Mutations in a minibinder against an Enterococcus DUF1722 protein

The target is a DUF1722 domain-containing protein from Enterococcus.

Target sequence: MNDDNRRLQEFQKSWAQNKYWVMGRSQQAYNAIRQLAKNNQWSDEKQVHYATILASLEEVSPTSKTTRVVAEHIWGYFKKRATPEEKQMFQQLVEDENRIIQEMPRFLKSLQLAYPDAYLAKMRWFDE

Starting binder sequence: DLYKDLGLTQEEYDDLLENDPSKLLSKLAKSDNPLAEQFAYQAALFIDPEDEDPLVVKYAAALAIAPNEEEEEAAYKEFKKAKRSQ

Modelled complex:
């Protein structure tokens, strides 16, 4: 029980940092990890399964569709604070399949730097 | 029994966790059950940044970056205090 509590907390930290990186590669993997987290319990088997899913995604590249899904979630942190110009830029990028994969992460990172948020700063999704 | 204290079956708890974790966190913050904090750590993982409740989003973010158990406890205490004072 106490060891499971510590392992669960370690998972919770890892997942908070990885969830958008995972979402950007596979919605199926994202959903599978949410199911692992159910019932407020953790185990060695779940830890191996989680680590295996993450490893499998190292070879997966983002698509315009998965990038759009992540971008809309992250935009939620900024949309009430964003200037009209920043809102216009988001709208241009979110609908542009040729630019979104390369330019949306850079744009949202620029917003994170302009409107600092320690949680978003730790997200693996921005590391690319 | 945390589920009973929340007025939920386990199935109803799991449904809220998946479909409305913000509501579940609000219920947990108002509970005096000693397990409520531990279960709030789980529920915070399910919070979407687009959630309408800014206190819940703030709590989930603070918990995610907390470097140790003391900061995790501090984040929950602030969340609980804020939710109870609404």
């Amino acid at each position: 029980m106490n060891d499971d509590n510590r392992r669960l907390q370690e998972f919770q930290k890892s997942w908070a940092q990885n969830k958008y990186w995972v979402m950007g590669r596979s919605q199926q993997a994202y959903n599978a990890i949410r199911q692992l987290a159910k019932n407020n319990q953790w185990s060695d088997e779940k830890q191996v399964h989680y680590a295996t899913i993450l490893a499998s995604l190292e070879e997966v590249s983002p698509t315009s569709k998965t990038t759009r899904v992540v971008a809309e979630h992250i935009w939620g942190y900024f949309k009430k604070r964003a200037t009209p110009e920043e809102k216009q830029m988001f709208q241009q990028l979110v609908e542009d399949e040729n630019r979104i994969i390369q330019e949306m992460p850079r744009f949202l990172k620029s917003l994170q730097l302009a409107y600092p948020d320690a949680y978003l700063a730790k997200m693996r999704w921005f590391d690319e | 029994d945390l589920y009973k204290d929340l007025g939920l079956t386990q199935e109803e708890y799991d449904d809220l966790l998946e479909n409305d974790p913000s509501k579940l966190l609000s219920k947990l913050a108002k509970s005096d059950n000693p397990l409520a904090e531990q279960f709030a750590y789980q529920a915070a993982l399910f919070i979407d940044p687009e959630d309408e409740d800014p206190l819940v989003v703030k709590y989930a973010a603070a918990l995610a970056i907390a470097p140790n158990e003391e900061e995790e406890e501090a984040a929950y205490k602030e969340f609980k205090k804020a939710k109870r004072s609404q």

Every structure and outcome here is a computed prediction, not a laboratory measurement.

1. What happens when the binder has valine in place of Pro49 and arginine in place of Glu72? Predicted binding is greatly improved over the start, which cannot be placed reliably on the target. Arg72, in helix 6, lies against target Gln9 and hydrogen-bonds to Gln12, while Val49, in a loop, only grazes target Tyr20 and His73. Arginine's reach and hydrogen-bond donors plausibly suit these glutamines, but the trial does not separate the mutations. Both are carried forward.

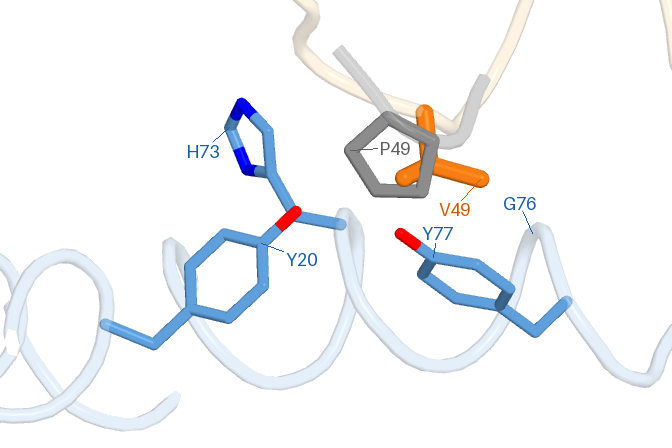
Valine (orange) in place of binder Pro49 (gray), with target Tyr20, His73, Gly76 and Tyr77 in blue. Here and below, any dashes link polar atoms that lie close in one sampled model; the text goes by what most predictions agree on, which may be fewer bonds.

2. How does the binder fare with tyrosine in place of Phe39? It outperforms the best design so far in silico, and Tyr39 is kept. Either ring rests against target Asn40 from helix 4. The added hydroxyl may suit this polar loop, though the contacts do not explain the gain.

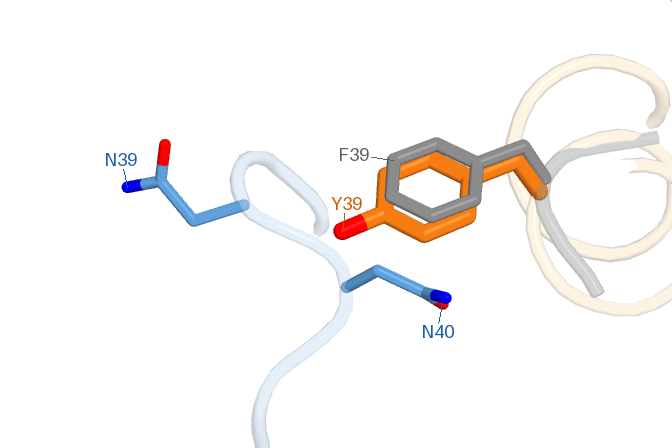
Tyrosine in place of binder Phe39, beside target Asn39 and Asn40.

3. What follows from glutamate in place of both Tyr39 and Pro67? Predicted affinity decreases, so neither is kept. Glu39 exchanges ring packing for a hydrogen bond to target Asn40, and position 67 still only brushes target Lys13. The ring may be worth more than the bond, but either mutation could be responsible.

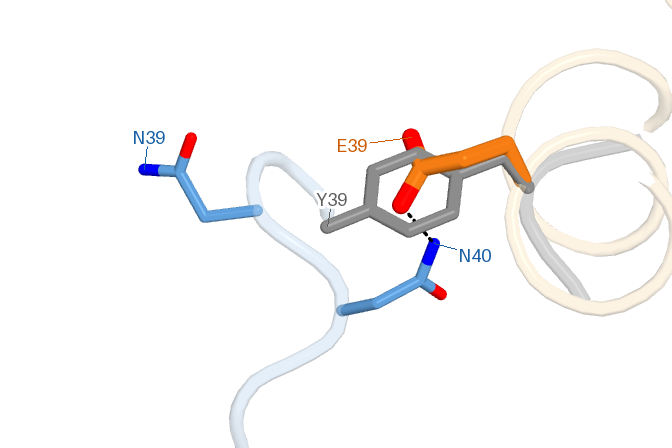
Glutamate in place of binder Tyr39, beside target Asn39 and Asn40.

4. What does aspartate in place of Leu45 do? It brings a large predicted loss and is dropped. Leu45, in helix 4, nestles against target Gln12 and Trp15, and its backbone hydrogen-bonds to target Lys19. With aspartate the binder's placement becomes uncertain, probably because a short, charged side chain covers tryptophan poorly.

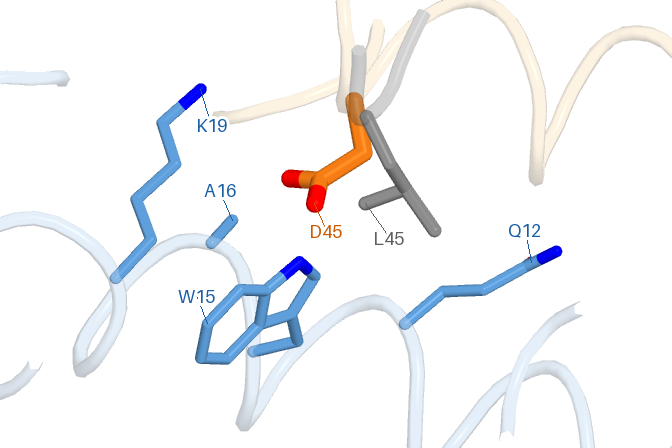
Aspartate in place of binder Leu45, with target Gln12, Trp15, Ala16 and Lys19.

5. How about threonine in place of Asp48? Predicted binding is sharply reduced, and Asp48 stays. This loop aspartate sits against target His73, whereas the variant has no dependable docked position. Losing the charge or adding a branch near the backbone may unsettle the loop.

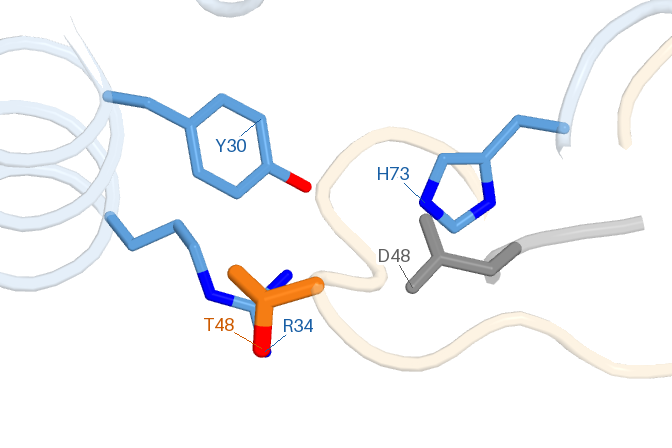
Threonine in place of binder Asp48, overlaid on the earlier design's pose, with target Tyr30, Arg34 and His73.

6. And glutamine in place of Asp48? It underperforms the best design so far in silico and is set aside. Gln48 stays against target His73 and hydrogen-bonds to it and to Tyr30, while binder Glu50 also gains a bond to His73. These added contacts do not explain the loss. Both replacements at position 48 remove a negative charge, which may matter here.

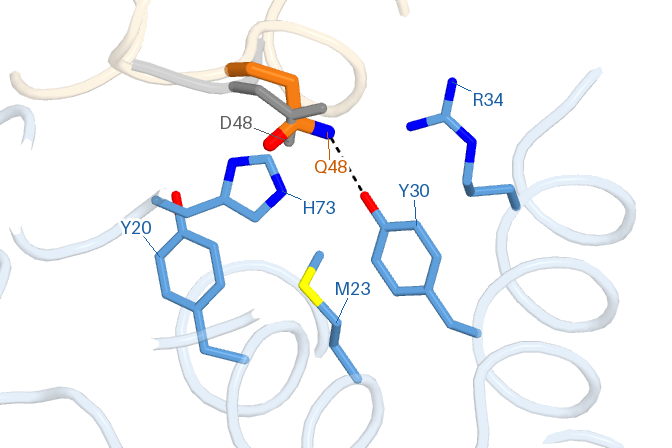
Glutamine in place of binder Asp48, with target Tyr30, Arg34 and His73.

7. What is the effect of asparagine in place of Tyr41? Predicted affinity increases, and Asn41 is carried forward. Either residue, in helix 4, only skims target Gln12, so the effect may be indirect. Binder Gln38 now meets target Asn40 and hydrogen-bonds to its backbone, and the backbone of binder Ala64 bonds to target Gln17. Meanwhile binder Glu18 loses hydrogen bonds to target Arg34 and Gln35, and binder Asp48 no longer rests on target His73.

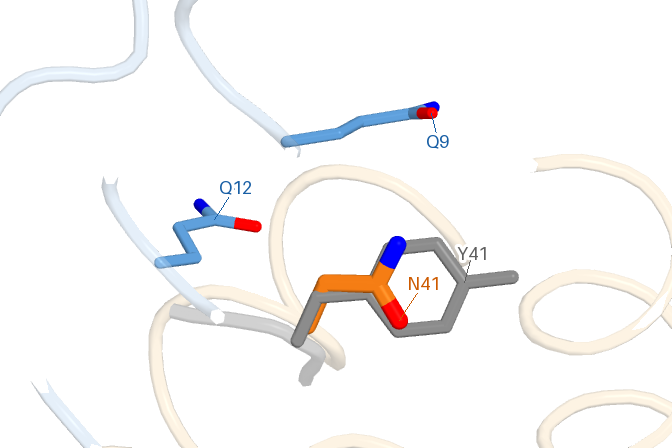
Asparagine in place of binder Tyr41, near target Gln9 and Gln12.

8. What comes of tyrosine in place of Asn41, proline in place of Val49 and asparagine in place of Glu50? The combination is predicted to be advantageous and is kept, returning positions 41 and 49 to their starting residues. Glu50 has no consistent partner, but Asn50 hydrogen-bonds to target Lys79 and the backbone of target Glu72. Pro49 lies against target His73 and Tyr77, where valine by now meets Gly76 and Tyr77, and Tyr41 remains peripheral. The backbone of binder Leu45 gains a bond to target Lys19, while binder Glu69 eases off target Gln9. The new amide is a plausible contributor, though no mutation is isolated.

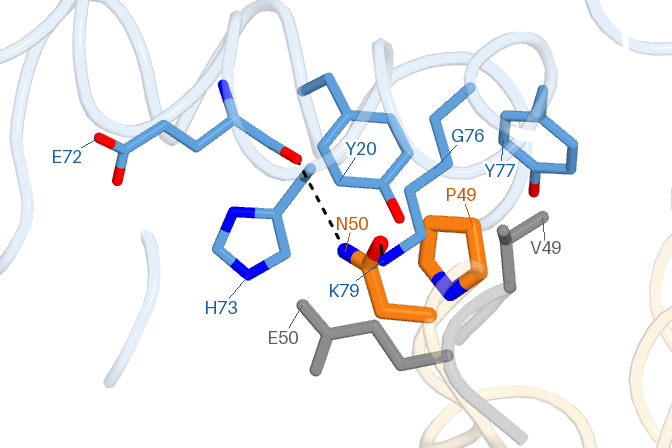
Proline in place of binder Val49 and asparagine in place of Glu50, with target Glu72, His73, Tyr77 and Lys79.

9. How does tyrosine in place of Pro49 compare? Predicted affinity decreases steeply, so proline stays. Tyr49 leans on target Tyr119 instead of His73 and Tyr77. Binder Asp48 and Asn50 settle against target His73, but Asn50 loses its bond to target Lys79, and binder Gln38 parts from target Asn40. The bulky ring seems to shift the binder's seating.

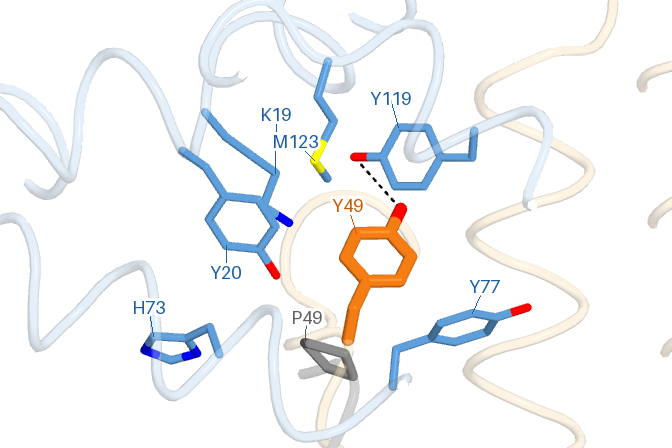
Tyrosine in place of binder Pro49, with target Tyr20, His73, Tyr77 and Tyr119.

10. What about lysine in place of Ala61 and tyrosine in place of Lys83? The pair is predicted to be very damaging and is discarded. Ala61, in helix 5, sits against target Tyr119. Lysine keeps that contact, reaches target Tyr77 and forms a salt bridge with target Asp117, yet the backbones of binder Ala64 and Ala66 lose their bonds to target Gln17 and Lys13. The long side chain may prop the helix away. Position 83 makes no lasting target contact either way, but could affect the binder's fold.

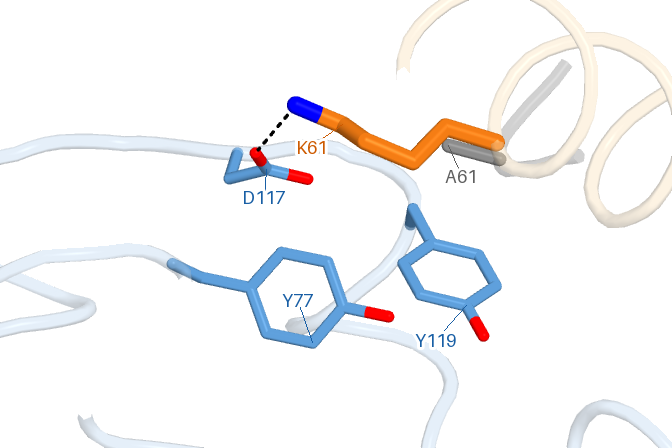
Lysine in place of binder Ala61, with target Tyr77, Asp117 and Tyr119.

11. What results from arginine in place of Leu17, glycine in place of Ala64 and leucine in place of Ile65? The predicted loss is large, and none is kept. In the best design so far, Leu17 touches target Lys38, Ala64 meets target Tyr119 and Gln17, and Ile65 fits against target Ala118, Tyr119 and Lys122. The variant cannot be positioned reliably. Glycine may loosen helix 5 and arginine may repel Lys38, but their effects cannot be separated.

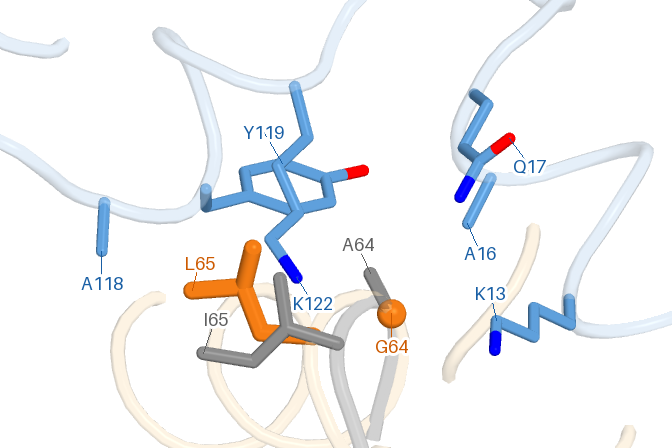
Glycine in place of binder Ala64 and leucine in place of Ile65, with target Gln17, Ala118, Tyr119 and Lys122.

12. How do alanine in place of Leu45, serine in place of Ala61 and glycine in place of Glu69 fare? Together they underperform badly in silico and are left behind. Ala45 scarcely reaches target Trp15 and Lys19, Ser61 still meets target Tyr119, and Gly69 gives up only faint contacts. Binder Pro49 gains target Tyr20, but binder Gln38 and Gln42 lose their bonds to the target backbone at Asn40 and Lys38. Lost leucine packing is a likely contributor, in line with trial 4.

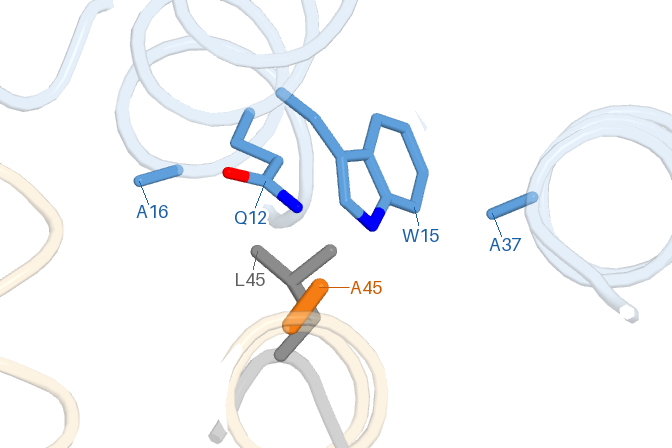
Alanine in place of binder Leu45, with target Gln12, Trp15, Ala16 and Ala37.

13. What happens with proline in place of Leu17, aspartate in place of Glu18 and isoleucine in place of Tyr39? Predicted binding is greatly reduced, and all are dropped. Before the mutations, Leu17 rests on target Lys38, Glu18 forms salt bridges with target Arg34 and Lys38, and Tyr39 lightly touches target Asn40. Afterward, the arrangement of the complex is uncertain. Proline may distort helix 2 and aspartate may lack glutamate's reach, although neither is tested alone.

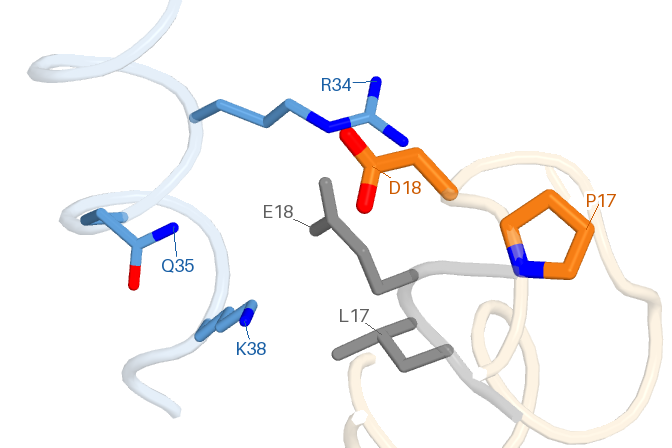
Proline in place of binder Leu17 and aspartate in place of Glu18, overlaid on the earlier design's pose, with target Arg34, Gln35 and Lys38.

14. What do glutamate in place of Leu45 and glutamine in place of Arg72 bring? They bring a large predicted loss, so neither stays. Leu45 and Arg72 together cover target Gln9, Gln12 and Trp15, and without them the binder finds no reliable placement. A carboxylate beside Trp15 again looks unsuitable, though losing arginine may also count.

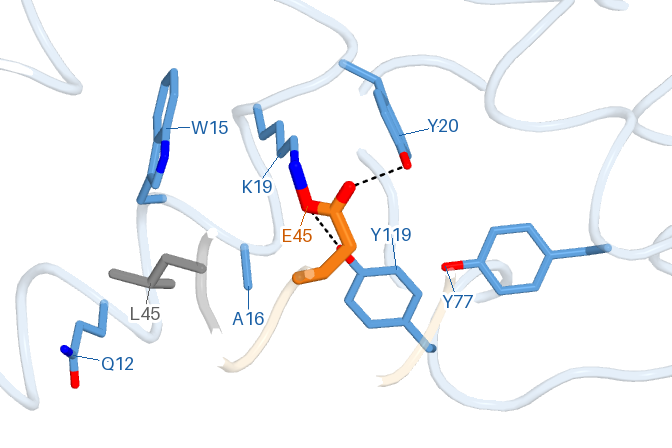
Glutamate in place of binder Leu45, with target Gln12, Trp15, Ala16 and Lys19.

15. How does the design respond to isoleucine in place of Phe46? Predicted affinity decreases sharply, and Phe46 is retained. Its ring extends from helix 4 across target Arg34, Ala37 and Lys38, while the variant's position on the target is unresolved. Arginine and lysine have long hydrocarbon stems, which a flat ring probably covers better than a smaller, branched side chain.

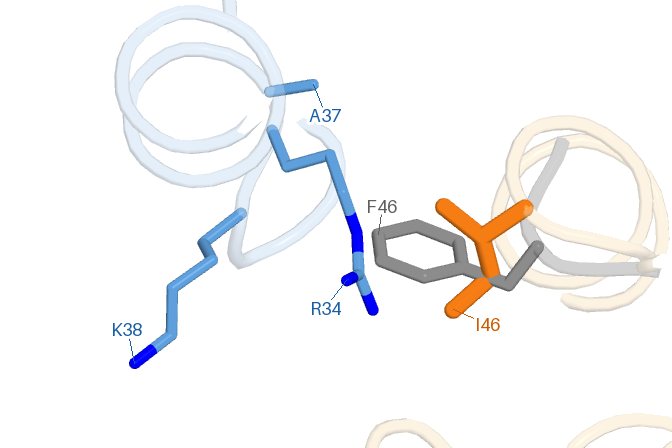
Isoleucine in place of binder Phe46, with target Arg34, Ala37 and Lys38.

16. What about leucine in place of Pro49? Predicted binding is essentially unchanged, and the best design so far keeps proline. Leu49 reaches target Tyr20, Ile74, Tyr77, Tyr119, Leu120 and Met123, and its backbone hydrogen-bonds to Tyr20. Binder Asp48 and Asn50 come against target His73, but Asn50 loses its bonds to target Glu72 and Lys79. The broader hydrophobic contact may simply offset the lost polar ones.

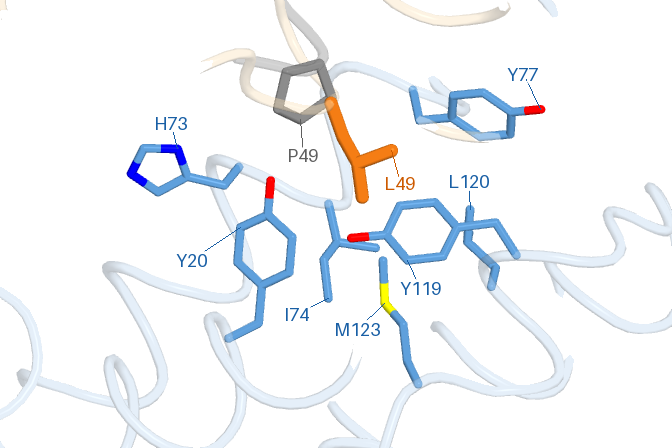
Leucine in place of binder Pro49, with target Tyr20, Ile74, Tyr77, Tyr119, Leu120 and Met123.

17. What follows from tryptophan in place of Pro49 and phenylalanine in place of Pro67? The pair is predicted to be highly damaging and is not adopted. Trp49 leaves target His73, lies among target Tyr20, Tyr77 and Tyr119, and hydrogen-bonds to Tyr20, while position 67 still only brushes target Lys13. Binder Glu18 and Glu69 gain hydrogen bonds, but binder Gln38, Asn50 and Ala64 lose theirs to target Asn40, Lys79 and Gln17, respectively. The resemblance to trial 9 suggests that a large ring at position 49 displaces contacts elsewhere.

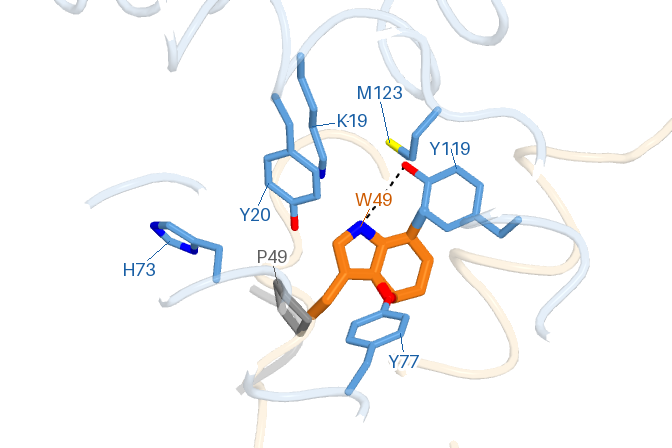
Tryptophan in place of binder Pro49, with target Tyr20, His73, Tyr77 and Tyr119.

18. How do isoleucine in place of Ala64 and leucine in place of Ile65 compare? They underperform by a wide margin in silico and are dropped. Leu65 keeps the same target neighbors. Ile64 retains target Tyr119 and adds Ala16, but lacks the backbone bond to target Gln17. Binder Leu45 also loses target Trp15 and Lys19, and binder Asn50 its bond to target Glu72. Extra bulk at position 64 may wedge the surfaces apart, though Leu65 could share responsibility.

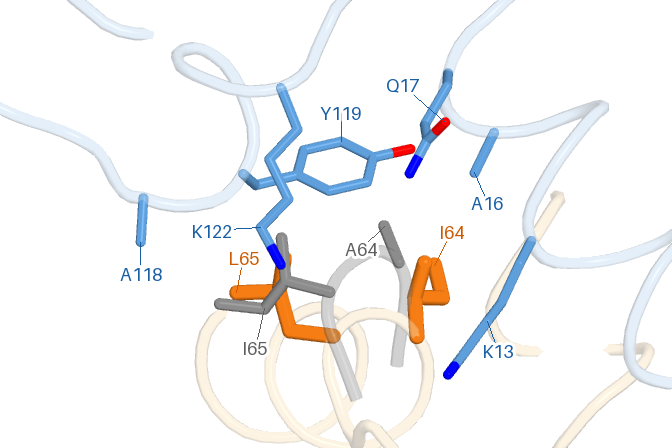
Isoleucine in place of binder Ala64 and leucine in place of Ile65, with target Ala16, Gln17, Tyr119 and Lys122.

19. What comes of valine in place of Pro49, tyrosine in place of Glu69 and glycine in place of Arg72? Predicted binding is much reduced, and none is carried forward. Val49 only grazes target His73, and although Tyr69 rests on target Gln9, Gly72 loses arginine's hold on Gln9 and Gln12. Binder Gln38, Gln42 and Leu45 also lose contacts. Removing Arg72 is a plausible cause, consistent with trials 1 and 14, but that position never changes alone.

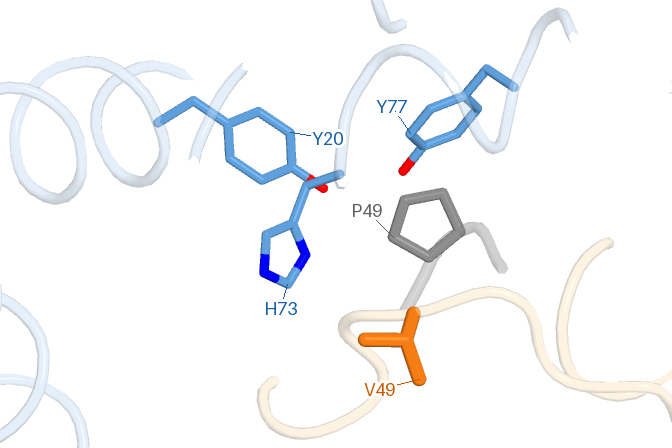
Valine in place of binder Pro49, with target Tyr20, His73 and Tyr77.

The best design overall comes from trial 8. It differs from the start by tyrosine in place of Phe39, asparagine in place of Glu50 and arginine in place of Glu72. It far outperforms the start in silico, and its interface is predicted with confidence.

Final binder sequence: DLYKDLGLTQEEYDDLLENDPSKLLSKLAKSDNPLAEQYAYQAALFIDPNDEDPLVVKYAAALAIAPNEEEREAAYKEFKKAKRSQ

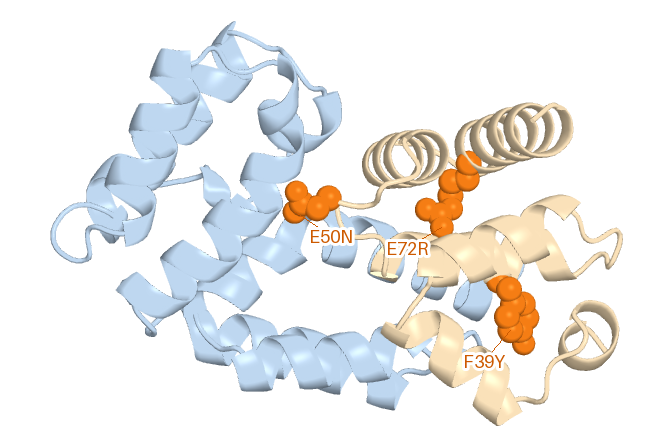
The final complex, with the target pale blue, the binder pale orange and the side chains that differ from the start as orange spheres.

The predictions favor a binder anchored through helix 4, with leucine at 45 against target Gln12 and Trp15, and phenylalanine at 46 across target Arg34, Ala37 and Lys38. In helix 5 they favor alanines at 61 and 64 and isoleucine at 65 around target Tyr119, although that evidence comes from combined mutations. In the binder's loop they favor aspartate at 48, proline or leucine at 49 against target Tyr77 and, less certainly, asparagine at 50 facing target Glu72 and Lys79.

Around this core, the favored design offers polar partners: Arg72 for target Gln9 and Gln12, Glu18 for target Arg34 and Lys38, and Gln38 and Gln42, neither of them varied, for target Asn40. Tyrosine is preferred to phenylalanine at binder position 39. The predictions disfavor acidic or small residues at 45, isoleucine at 46, threonine or glutamine at 48, large aromatic rings at 49 and probably added bulk at 61 or 64. Here a new local contact tends to bring no predicted gain when it costs the established hydrogen bonds to target Gln17, Asn40 or Lys79.